# Reshaping an antibody against Trichuris muris L-dopachrome isomerase

The target is L-dopachrome isomerase from Trichuris muris, and the binder is an antibody Fv. All structures and outcomes here are predictions from a structural model, plausible but not checked by experiment. Residues are numbered sequentially along each chain, not by an antibody convention.

Target sequence: MPMITVASSVPADQIPVEFCSLLTDLLAAMLQKPRERVVVHLMSDQRVRVGNSDEPSVVASLSSIGKIGADFNQEHLNQLCSFFRKHLNVSPKNTVVRFVDLIPINVAWNGQLRDK

Starting design: VH: DVQLQESGPSLVKPSQTLSLTCSVTGDSIKNRAWSWIRKFPGNRLEYMGYVRYKNITFYNPSLKSRISITRDTSKNQYYLDLNSVTTEDTATYYCANIDRAYWGQGTLVTVSA VL: DIVLTQSPATLSVTPGNSVSLSCRASQSVFHFSHWYQQKSHESPRLLIKFTFLRESGIPSRFSGSGSGTDFTLSINSVETEDFGMYFCQQDPIDPETFGGGTKLEIK

This is the structural model for those sequences.
């Protein structure tokens, strides 16, 4: 089950209303998972600072059961950075992404663990 | 449903400014990004640019010295101004939202003396 | 600018047959390839976004595939309403660019 949290200093009224649905589509394509299994959590208007810059910034966490690791993460990062630049006007230098490979027993949805 | 409609002159003389309006209904333009795209004779499409909140813009570098995209949220409209046109600017002009789910009908603008 | 090269320029097909339309990018655009249909005197219509994902209301006979630099739009069992122009488009690398188009016409 792919999940992304996006914390950004960008104000809500500067974020396209379609941001979350477009990010769902991107993750579904990137991770080759059905859209209905993708979770997007956007937190706008956050106090986020990358280094000593006052520029708009993003701290994100992308988690998935599989498709995370050395063979995947750079491509994910490139696609996420392009997406955040286009839709949030946040440059890659102000974008931090944590990647988390989930163990199925540590993920639950719809009252069930994802250990299958 | 979101609808977009282009309006403006169909004929513009060389060296003049081409000015078009996109009227949007069914949603507010305030929180979305709005683009202009044109189609030349011969079916070549060109992305021109967009405007978004706080009038943040992007312009195709091929047009940067000539193009301006602005908006008026009180009228729910956004605008294209293309300066110093030539016959090579003859095209069908489209407005569209950022993800291209919604397009206007397009308006043919001919540039001729 | 990223050049998208579409081939063939024209594709003649008998309704009921299947076709594949090619789009090749001059450098990687990851999964940010999108496909549009434009019929005569109409606006472009988004068919496929992010290489694979059909837009709402698009028939299942349309599908997309590819990644990086090579992308394909497939139409399974072409119908008479499918004839027209098809464009690919990339958007992660500014400026956004379109391919030159493929005309799908009746054989």
């Amino acid at each position: 089950m792919p999940m992304i949290t996006v914390a950004s200093s960008v104000p809500a009224d500067q974020i396209p209303v379609e941001f979350c649905s477009l990010l769902t589509d991107l993750l579904a394509a990137m991770l080759q998972k059905p859209r209905e299994r993708v979770v997007v959590h956007l937190m706008s208007d956050q106090r986020v600072r990358v280094g000593n810059s006052d520029e708009p910034s993003v701290v994100a966490s992308l988690s998935s059961i599989g498709k995370i690791g050395a063979d995947f993460n750079q491509e994910h990062l490139n696609q996420l950075c392009s997406f955040f630049r286009k839709h949030l006007n946040v440059s890659p230098k102000n974008t931090v992404v944590r990647f988390v490979d989930l163990i199925p027993i540590n993920v639950a949805w719809n009252g069930q663990l994802r250990d299958k | 449903d979101v609808q977009l409609q282009e309006s403006g002159p169909s004929l513009v003389k060389p060296s003049q400014t081409l000015s078009l309006t996109c009227s949007v209904t069914g949603d507010s333009i305030k929180n979305r990004a709005w683009s202009w795209i044109r189609k030349f004779p011969g079916n070549r499409l060109e992305y021109m640019g967009y405007v978004r909140y706080k009038n943040i813009t992007f312009y195709n570098p091929s047009l940067k010295s000539r193009i301006s995209i602005t908006r008026d949220t009180s009228k729910n409209q956004y605008y294209l101004d293309l300066n110093s046109v030539t016959t090579e600017d003859t095209a069908t002009y489209y407005c569209a939202n950022i993800d291209r789910a919604y397009w206007g009908q397009g308006t043919l603008v001919t540039v001729s003396a | 600018d990223i050049v998208l090269t579409q081939s063939p320029a024209t594709l003649s097909v008998t309704p009921g047959n299947s076709v594949s339309l090619s789009c090749r990018a001059s450098q990687s655009v990851f999964h940010f390839s999108h496909w549009y249909q434009q019929k005569s005197h109409e606006s472009p219509r988004l068919l496929i976004k992010f290489t694979f994902l059909r837009e709402s209301g698009i028939p299942s006979r349309f599908s997309g595939s590819g990644s990086g630099t090579d992308f394909t739009l497939s139409i399974n069992s072409v119908e008479t309403e499918d004839f027209g122009m098809y464009f690919c488009q990339q958007d992660p690398i500014d400026p956004e660019t379109f391919g030159g188009g493929t005309k799908l016409e009746i054989k």

The starting design sits on a mostly helical surface. Heavy-chain Asn31 makes a backbone-to-backbone hydrogen bond with target Val17, and heavy-chain Arg32 forms a salt bridge with target Glu18. Heavy-chain Arg52 bonds to the backbone of target Gln14 and His87, while heavy-chain Tyr53 lies against target Asp13 and Gln14.

Light-chain Phe30, Phe32, Phe50 and Phe52 together cover target Asp25, Leu26, Ala29, Asn78 and Gln79. Light-chain Lys49 and Glu96 form salt bridges with target Asp25 and Lys86, respectively. Like charges also meet: heavy-chain Asp99 is near target Glu18, heavy-chain Arg100 near target Lys86, and light-chain Lys49 near target Arg35.

Each trial modifies the best design so far, called the reference, and is compared with it.

Trial 1. Light-chain Leu53Val makes predicted binding stronger and is kept. In CDR-L2, the leucine rests against target Asp25 and Arg35, whereas the shorter valine reaches only Asp25. A plausible reading is that a bulky hydrophobic side chain gains little beside these charged residues.

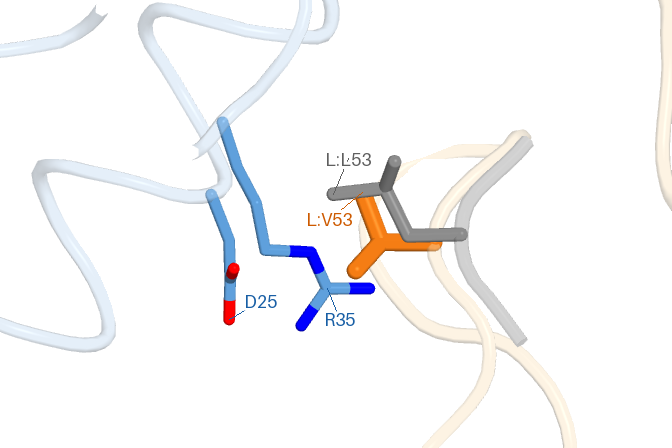
Light-chain Leu53Val beside target Asp25 and Arg35, with the old side chain gray, the new one orange and the target residues blue. Dashes in these pictures mark polar contacts in a single prediction; the description keeps to bonds found in a majority of the models.

Trial 2. Heavy-chain Arg32Ser leaves computed binding about the same, so the reference stands. This CDR-H1 position gives up packing on target Val17 and trades its salt bridge with target Glu18 for a hydrogen bond. Heavy-chain Asp99 and Arg100 now lean on that glutamate. Target Lys86 loses its packing with heavy-chain Ile98, but also its like-charge neighbor, heavy-chain Arg100. The gains and losses appear to cancel.

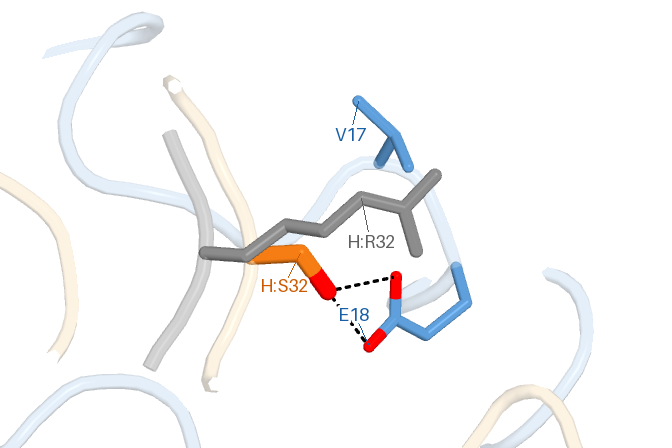
Heavy-chain Arg32Ser with target Val17 and Glu18.

Trial 3. Heavy-chain Arg32Ser with light-chain Phe52Val gives a better predicted binder, and both are carried forward. The serine repeats the rearrangement just described. The valine keeps the phenylalanine's contact with target Ala29, and light-chain His31 now reaches that alanine too. Since the serine alone is neutral, the gain points to the valine, at least in this pairing. Removing the ring may let the light chain settle closer to the helix.

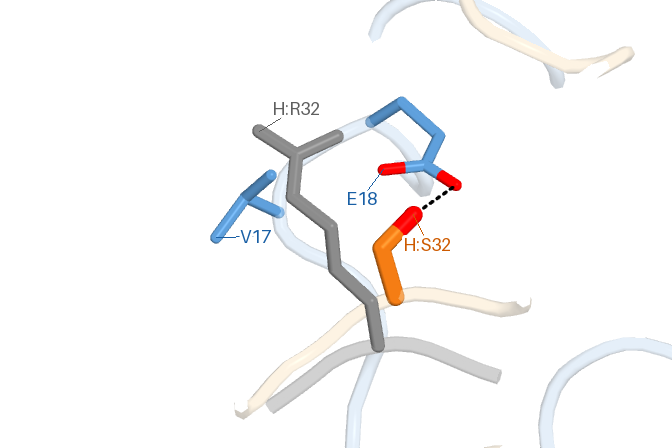
Heavy-chain Arg32Ser next to target Val17 and Glu18.

Trial 4. With heavy-chain Ser32Phe and light-chain Phe30Asn, computed binding goes down sharply, and neither is kept. In the reference, the serine bonds to target Glu18 and the light-chain ring spreads over target Glu75, Asn78 and Gln79. The variant cannot be placed reliably, so its contacts are unknown. Either crowding near the glutamate or loss of the broad aromatic contact could be responsible.

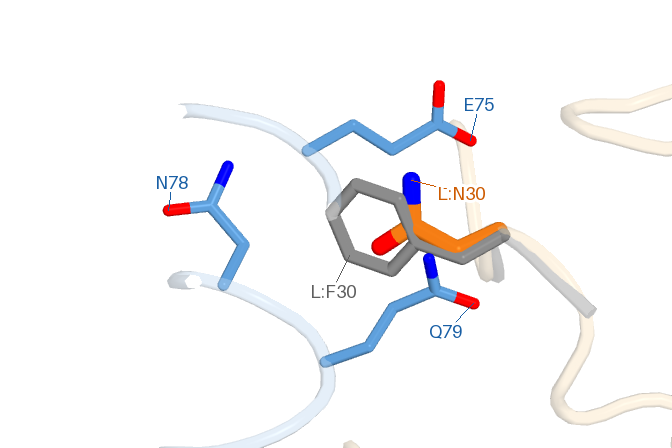
Light-chain Phe30Asn with target Glu75, Asn78 and Gln79.

Trial 5. Light-chain Phe32Gln and Phe50Trp are far inferior by the score and are dropped. Both original rings touch target Leu26, the first also meeting target Gln79 and Ser82, the second target Leu22 and Asp25. No dependable arrangement emerges for the variant. Glutamine brings polarity to a partly hydrophobic patch and tryptophan may overfill it, but their effects cannot be separated.

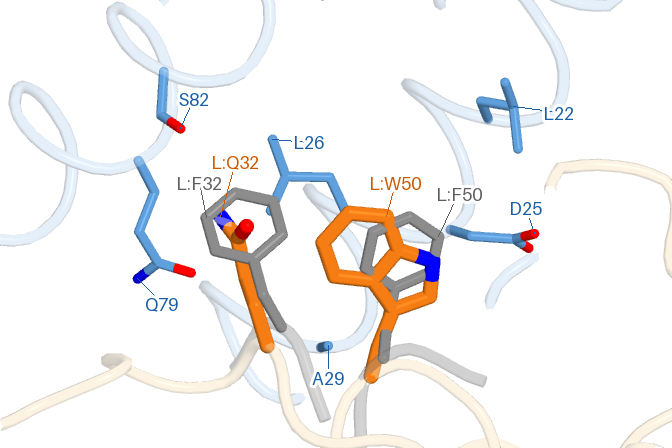
Light-chain Phe50Trp and Phe32Gln among target Leu22, Asp25, Leu26, Ala29, Gln79 and Ser82.

Trial 6. Heavy-chain Lys54Asn with light-chain Phe50Asn makes predicted binding much weaker, leaving the reference in place. The lysine only grazes target Gln14, while the phenylalanine covers target Leu22, Asp25 and Leu26. How this variant sits is also uncertain. Replacing a ring against two leucines with a small polar amide seems the likelier cause, though it is not tested alone.

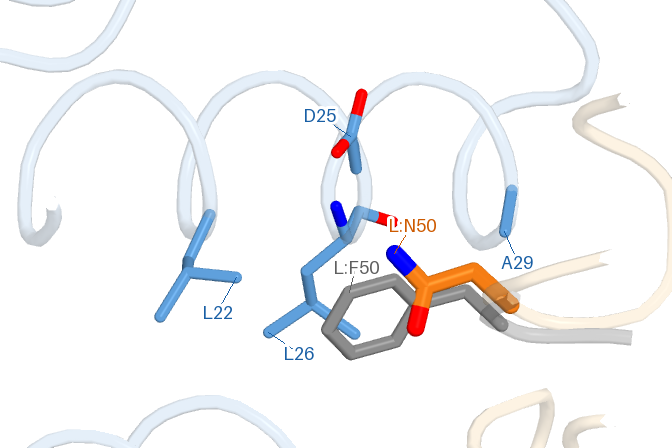
Light-chain Phe50Asn, overlaid on the reference pose, with target Leu22, Asp25, Leu26 and Ala29.

Trial 7. Light-chain Phe50Tyr and Val53Ser yield a much poorer predicted binder and are discarded. The tyrosine holds target Asp25 and Leu26 but loses target Leu22, and the serine touches target Asp25 as the valine does. Across the interface, heavy-chain Asn31, Ser32 and Arg52 lose their hydrogen bonds to target Val17, Glu18 and Gln14, respectively. Added polarity in CDR-L2 may shift the whole Fv, which would explain such distant losses.

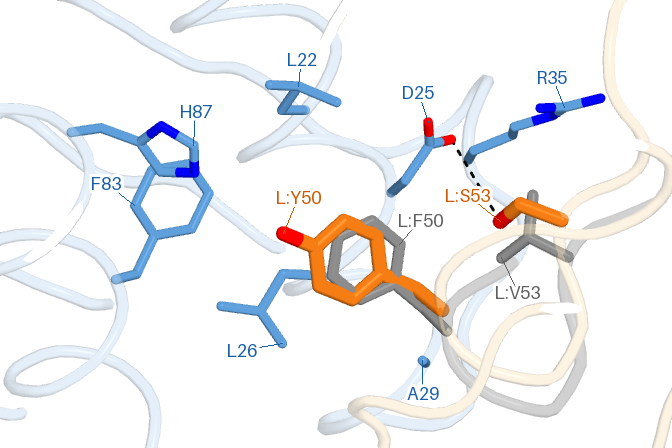
Light-chain Phe50Tyr and Val53Ser with target residues including Leu22, Asp25, Leu26 and Arg35.

Trial 8. The pair of heavy-chain Ser32Pro and Tyr53Trp is predicted to be harmful and is set aside. Proline has no hydroxyl to bond with target Glu18 and makes no lasting contact. Tryptophan stays on target Gln14 but lacks the tyrosine's packing and hydrogen bond with target Asp13. Heavy-chain Asn31 switches its bond from the backbone of target Val17 to that of target Asp13, suggesting a displaced CDR-H1. A new salt bridge from heavy-chain Arg100 to target Glu18 apparently does not compensate.

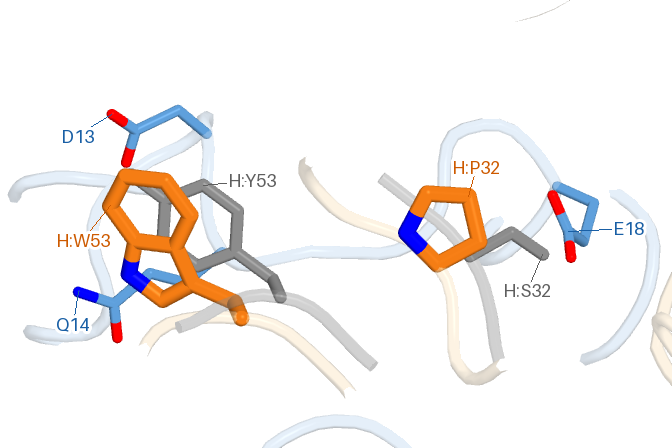
Heavy-chain Tyr53Trp and Ser32Pro with target Asp13, Gln14 and Glu18.

Trial 9. Computed binding goes down with light-chain Phe30Met and Val52Asp, so neither is adopted. Methionine keeps target Asn78 and Gln79 but misses target Glu75. Aspartate only brushes target Ala29 and Gln32, and a charge is probably a poor replacement for valine against the alanine's methyl group. Heavy-chain Asn31 gains packing on target Asp13 but loses its bond to target Val17, and heavy-chain Arg52 releases the backbone of target Gln14 and Lys86.

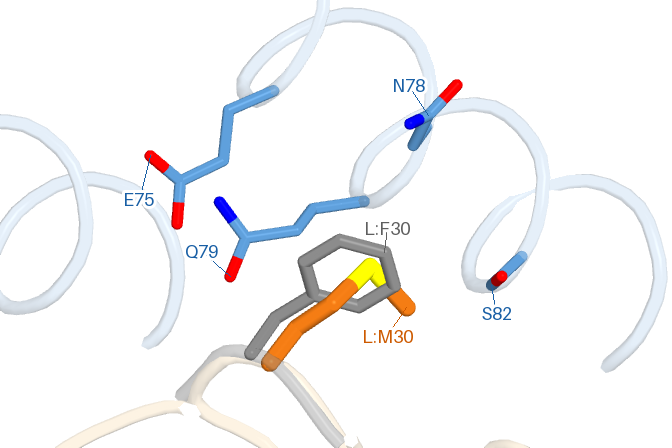
Light-chain Phe30Met with target Glu75, Asn78, Gln79 and Ser82.

Trial 10. Heavy-chain Ser32Ile with Asp99Arg is inferior by the score, and the reference stays. Isoleucine exchanges the hydrogen bond to target Glu18 for packing on target Val17. Arginine, in CDR-H3, still touches target Glu18 and Leu22 and removes the like-charge pairing, yet forms no salt bridge. Heavy-chain Asn31 and Arg52 lose their bonds to the backbone of target Val17 and Lys86, and heavy-chain Arg100 leaves target Glu18. These losses may outweigh any electrostatic relief.

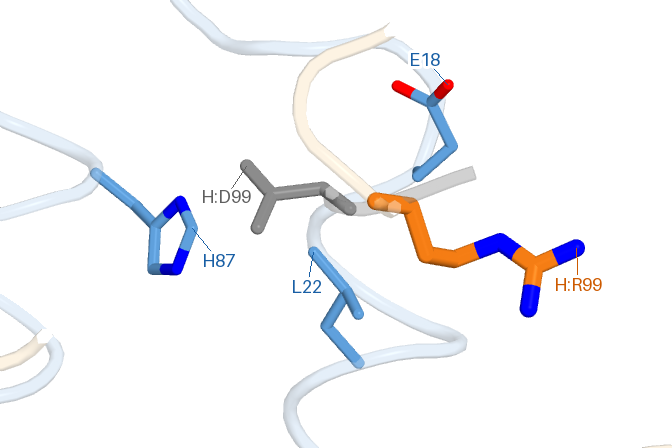
Heavy-chain Asp99Arg with target Glu18, Leu22 and His87.

Trial 11. With heavy-chain Asp99Asn and light-chain Asp91Ser, computed binding goes up, and both enter the reference. Asparagine has nearly the shape of aspartate and preserves the packing on target Glu18 and Leu22, but its neutral amide can hydrogen-bond to the glutamate, as it does here. The serine gives up a salt bridge to target Lys86, which light-chain Asp94 takes over. Turning repulsion into a hydrogen bond is an appealing explanation, although neither substitution is isolated.

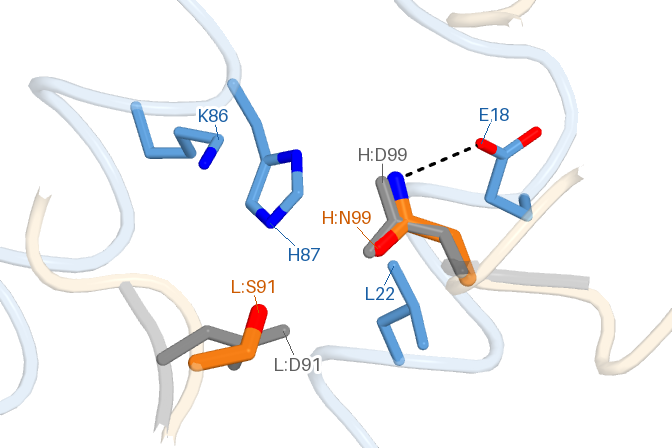
Heavy-chain Asp99Asn and light-chain Asp91Ser with target Glu18, Leu22, Lys86 and His87.

Trial 12. Light-chain Pro92Leu and Ile93Thr are together predicted to be helpful and are retained. The proline lies against target Lys86 and bonds to it through the backbone, whereas leucine merely skims target Ser82. Neither isoleucine nor threonine holds a steady contact. The contacts do not explain this gain.

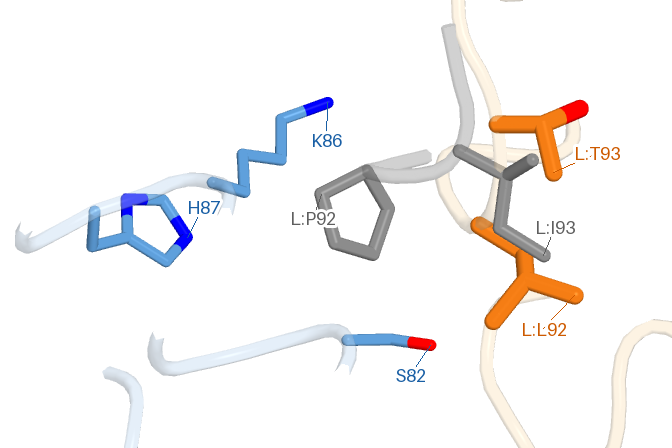
Light-chain Pro92Leu and Ile93Thr with target Ser82, Lys86 and His87.

Trial 13. Heavy-chain Ala33Phe with light-chain Pro95Phe is superior by the score and becomes the reference. The alanine hardly reaches target Glu18, but its replacement lies against target Pro16, Lys86 and His87, apparently filling unused space. Light-chain position 95 has no stable contact before or after, though losing proline could reshape CDR-L3. Heavy-chain Arg52 gains a bond to the backbone of target His87, and heavy-chain Asn31 gains packing on target Asp13. Target Lys86 trades its salt bridge with light-chain Asp94 for a bond to the backbone of light-chain Thr93. Both substitutions may contribute.

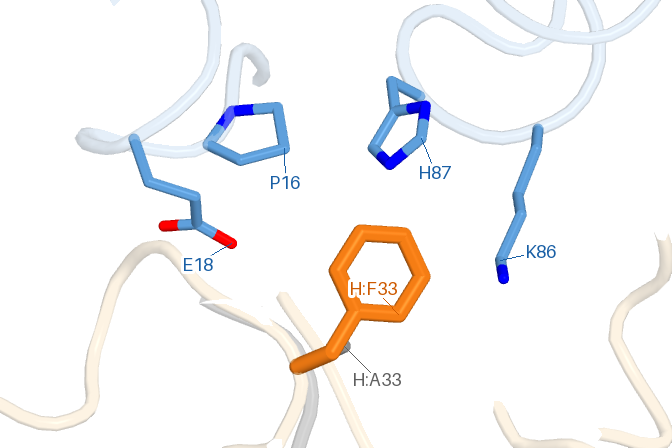
Heavy-chain Ala33Phe with target Pro16, Glu18, Lys86 and His87.

Trial 14. Predicted binding is weaker with heavy-chain Arg52Phe and light-chain Phe32Leu, and both are rejected. The new ring touches target Pro16 but cannot supply arginine's hydrogen bonds to the backbone of target Lys86 and His87. Leucine scarcely reaches target Leu26, where the light-chain ring spans target Leu26, Gln79 and Phe83. Heavy-chain Phe33 also slips off target Lys86. Lost polar anchoring and thinner hydrophobic packing are both plausible causes.

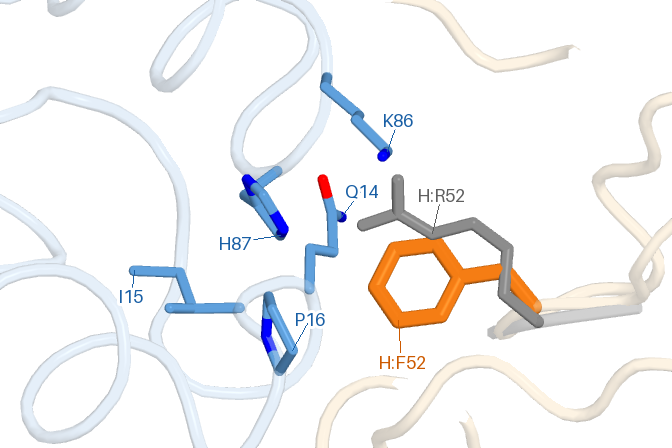
Heavy-chain Arg52Phe with target Gln14, Ile15, Pro16, Lys86 and His87.

Trial 15. Heavy-chain Tyr53Arg with light-chain Val52Ile is predicted to be harmless but brings no gain, so it is not kept. Arginine replaces packing on target Gln14 with packing, a salt bridge and a backbone-directed hydrogen bond at target Asp13. Isoleucine meets target Ala29 just as valine does. Heavy-chain Lys54 picks up target Gln14, while heavy-chain Asn31 and Phe33 lose target Asp13 and Lys86, respectively. The new charge pair may only offset those losses.

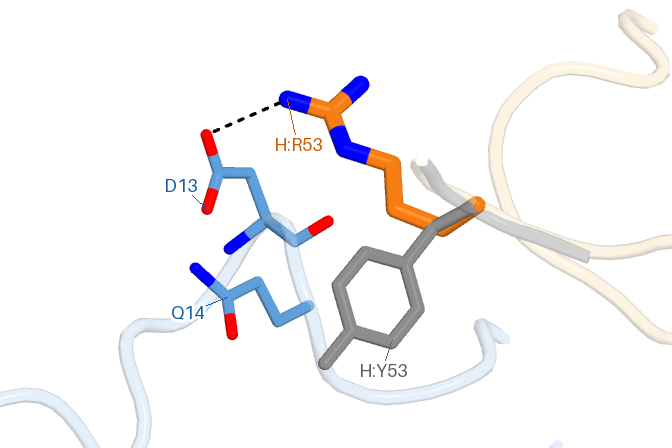
Heavy-chain Tyr53Arg with target Asp13 and Gln14.

Trial 16. Heavy-chain Tyr53Phe and light-chain Asp94Glu leave predicted binding essentially unchanged, and the reference holds. Either ring rests on target Gln14, and either acid has only a glancing contact with target Lys86. Heavy-chain Lys54 again gains target Gln14 as heavy-chain Phe33 loses target Lys86. The tyrosine hydroxyl seems dispensable in this setting.

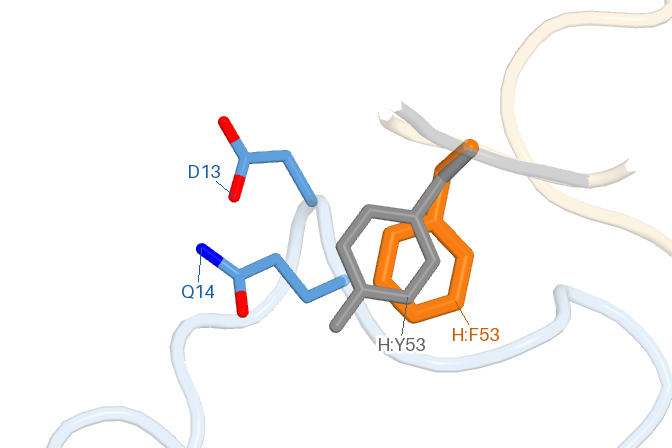
Heavy-chain Tyr53Phe with target Asp13 and Gln14.

The best design overall comes from trial 13. It is a far better predicted binder than the start, with a confidently modelled interface. It carries heavy-chain Arg32Ser, Ala33Phe and Asp99Asn, and light-chain Phe52Val, Leu53Val, Asp91Ser, Pro92Leu, Ile93Thr and Pro95Phe.

Final design: VH: DVQLQESGPSLVKPSQTLSLTCSVTGDSIKNSFWSWIRKFPGNRLEYMGYVRYKNITFYNPSLKSRISITRDTSKNQYYLDLNSVTTEDTATYYCANINRAYWGQGTLVTVSA VL: DIVLTQSPATLSVTPGNSVSLSCRASQSVFHFSHWYQQKSHESPRLLIKFTVVRESGIPSRFSGSGSGTDFTLSINSVETEDFGMYFCQQSLTDFETFGGGTKLEIK

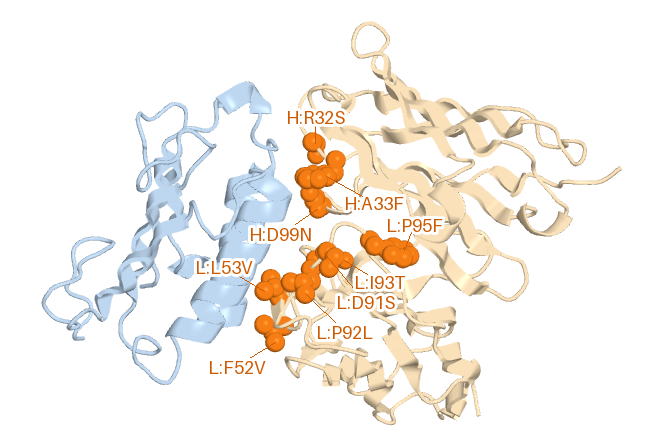
The whole final complex, with the target pale blue, the binder pale orange and the side chains that differ from the start as orange spheres.

Against this target, the predictions favor phenylalanine at light-chain positions 30, 32 and 50, covering target Leu22, Leu26 and the helix around target Gln79. Every variant replacing one of these rings fares worse, although each also carries a second substitution. Nearby, compact hydrophobic side chains suit light-chain positions 52 and 53. Light-chain His31, Lys49 and Glu96 supply polar links to target Gln79, Asp25 and Lys86, but are never varied.

In the heavy chain, the predictions favor a neutral hydrogen-bond donor at position 99 beside target Glu18, and accept serine or arginine at position 32. They also favor designs with a ring at heavy-chain position 33 against target Pro16 and His87, and with heavy-chain Arg52 holding the target backbone. Heavy-chain position 53 is more permissive, taking tyrosine, phenylalanine or arginine.

The changes to avoid, on this paired evidence, are polar replacements for the light-chain rings at positions 30, 32 and 50, an acid facing target Ala29, and proline or a large hydrophobic residue at heavy-chain position 32. The backbone bond between heavy-chain Asn31 and target Val17 is also worth protecting, since its loss repeatedly accompanies weaker predicted binding.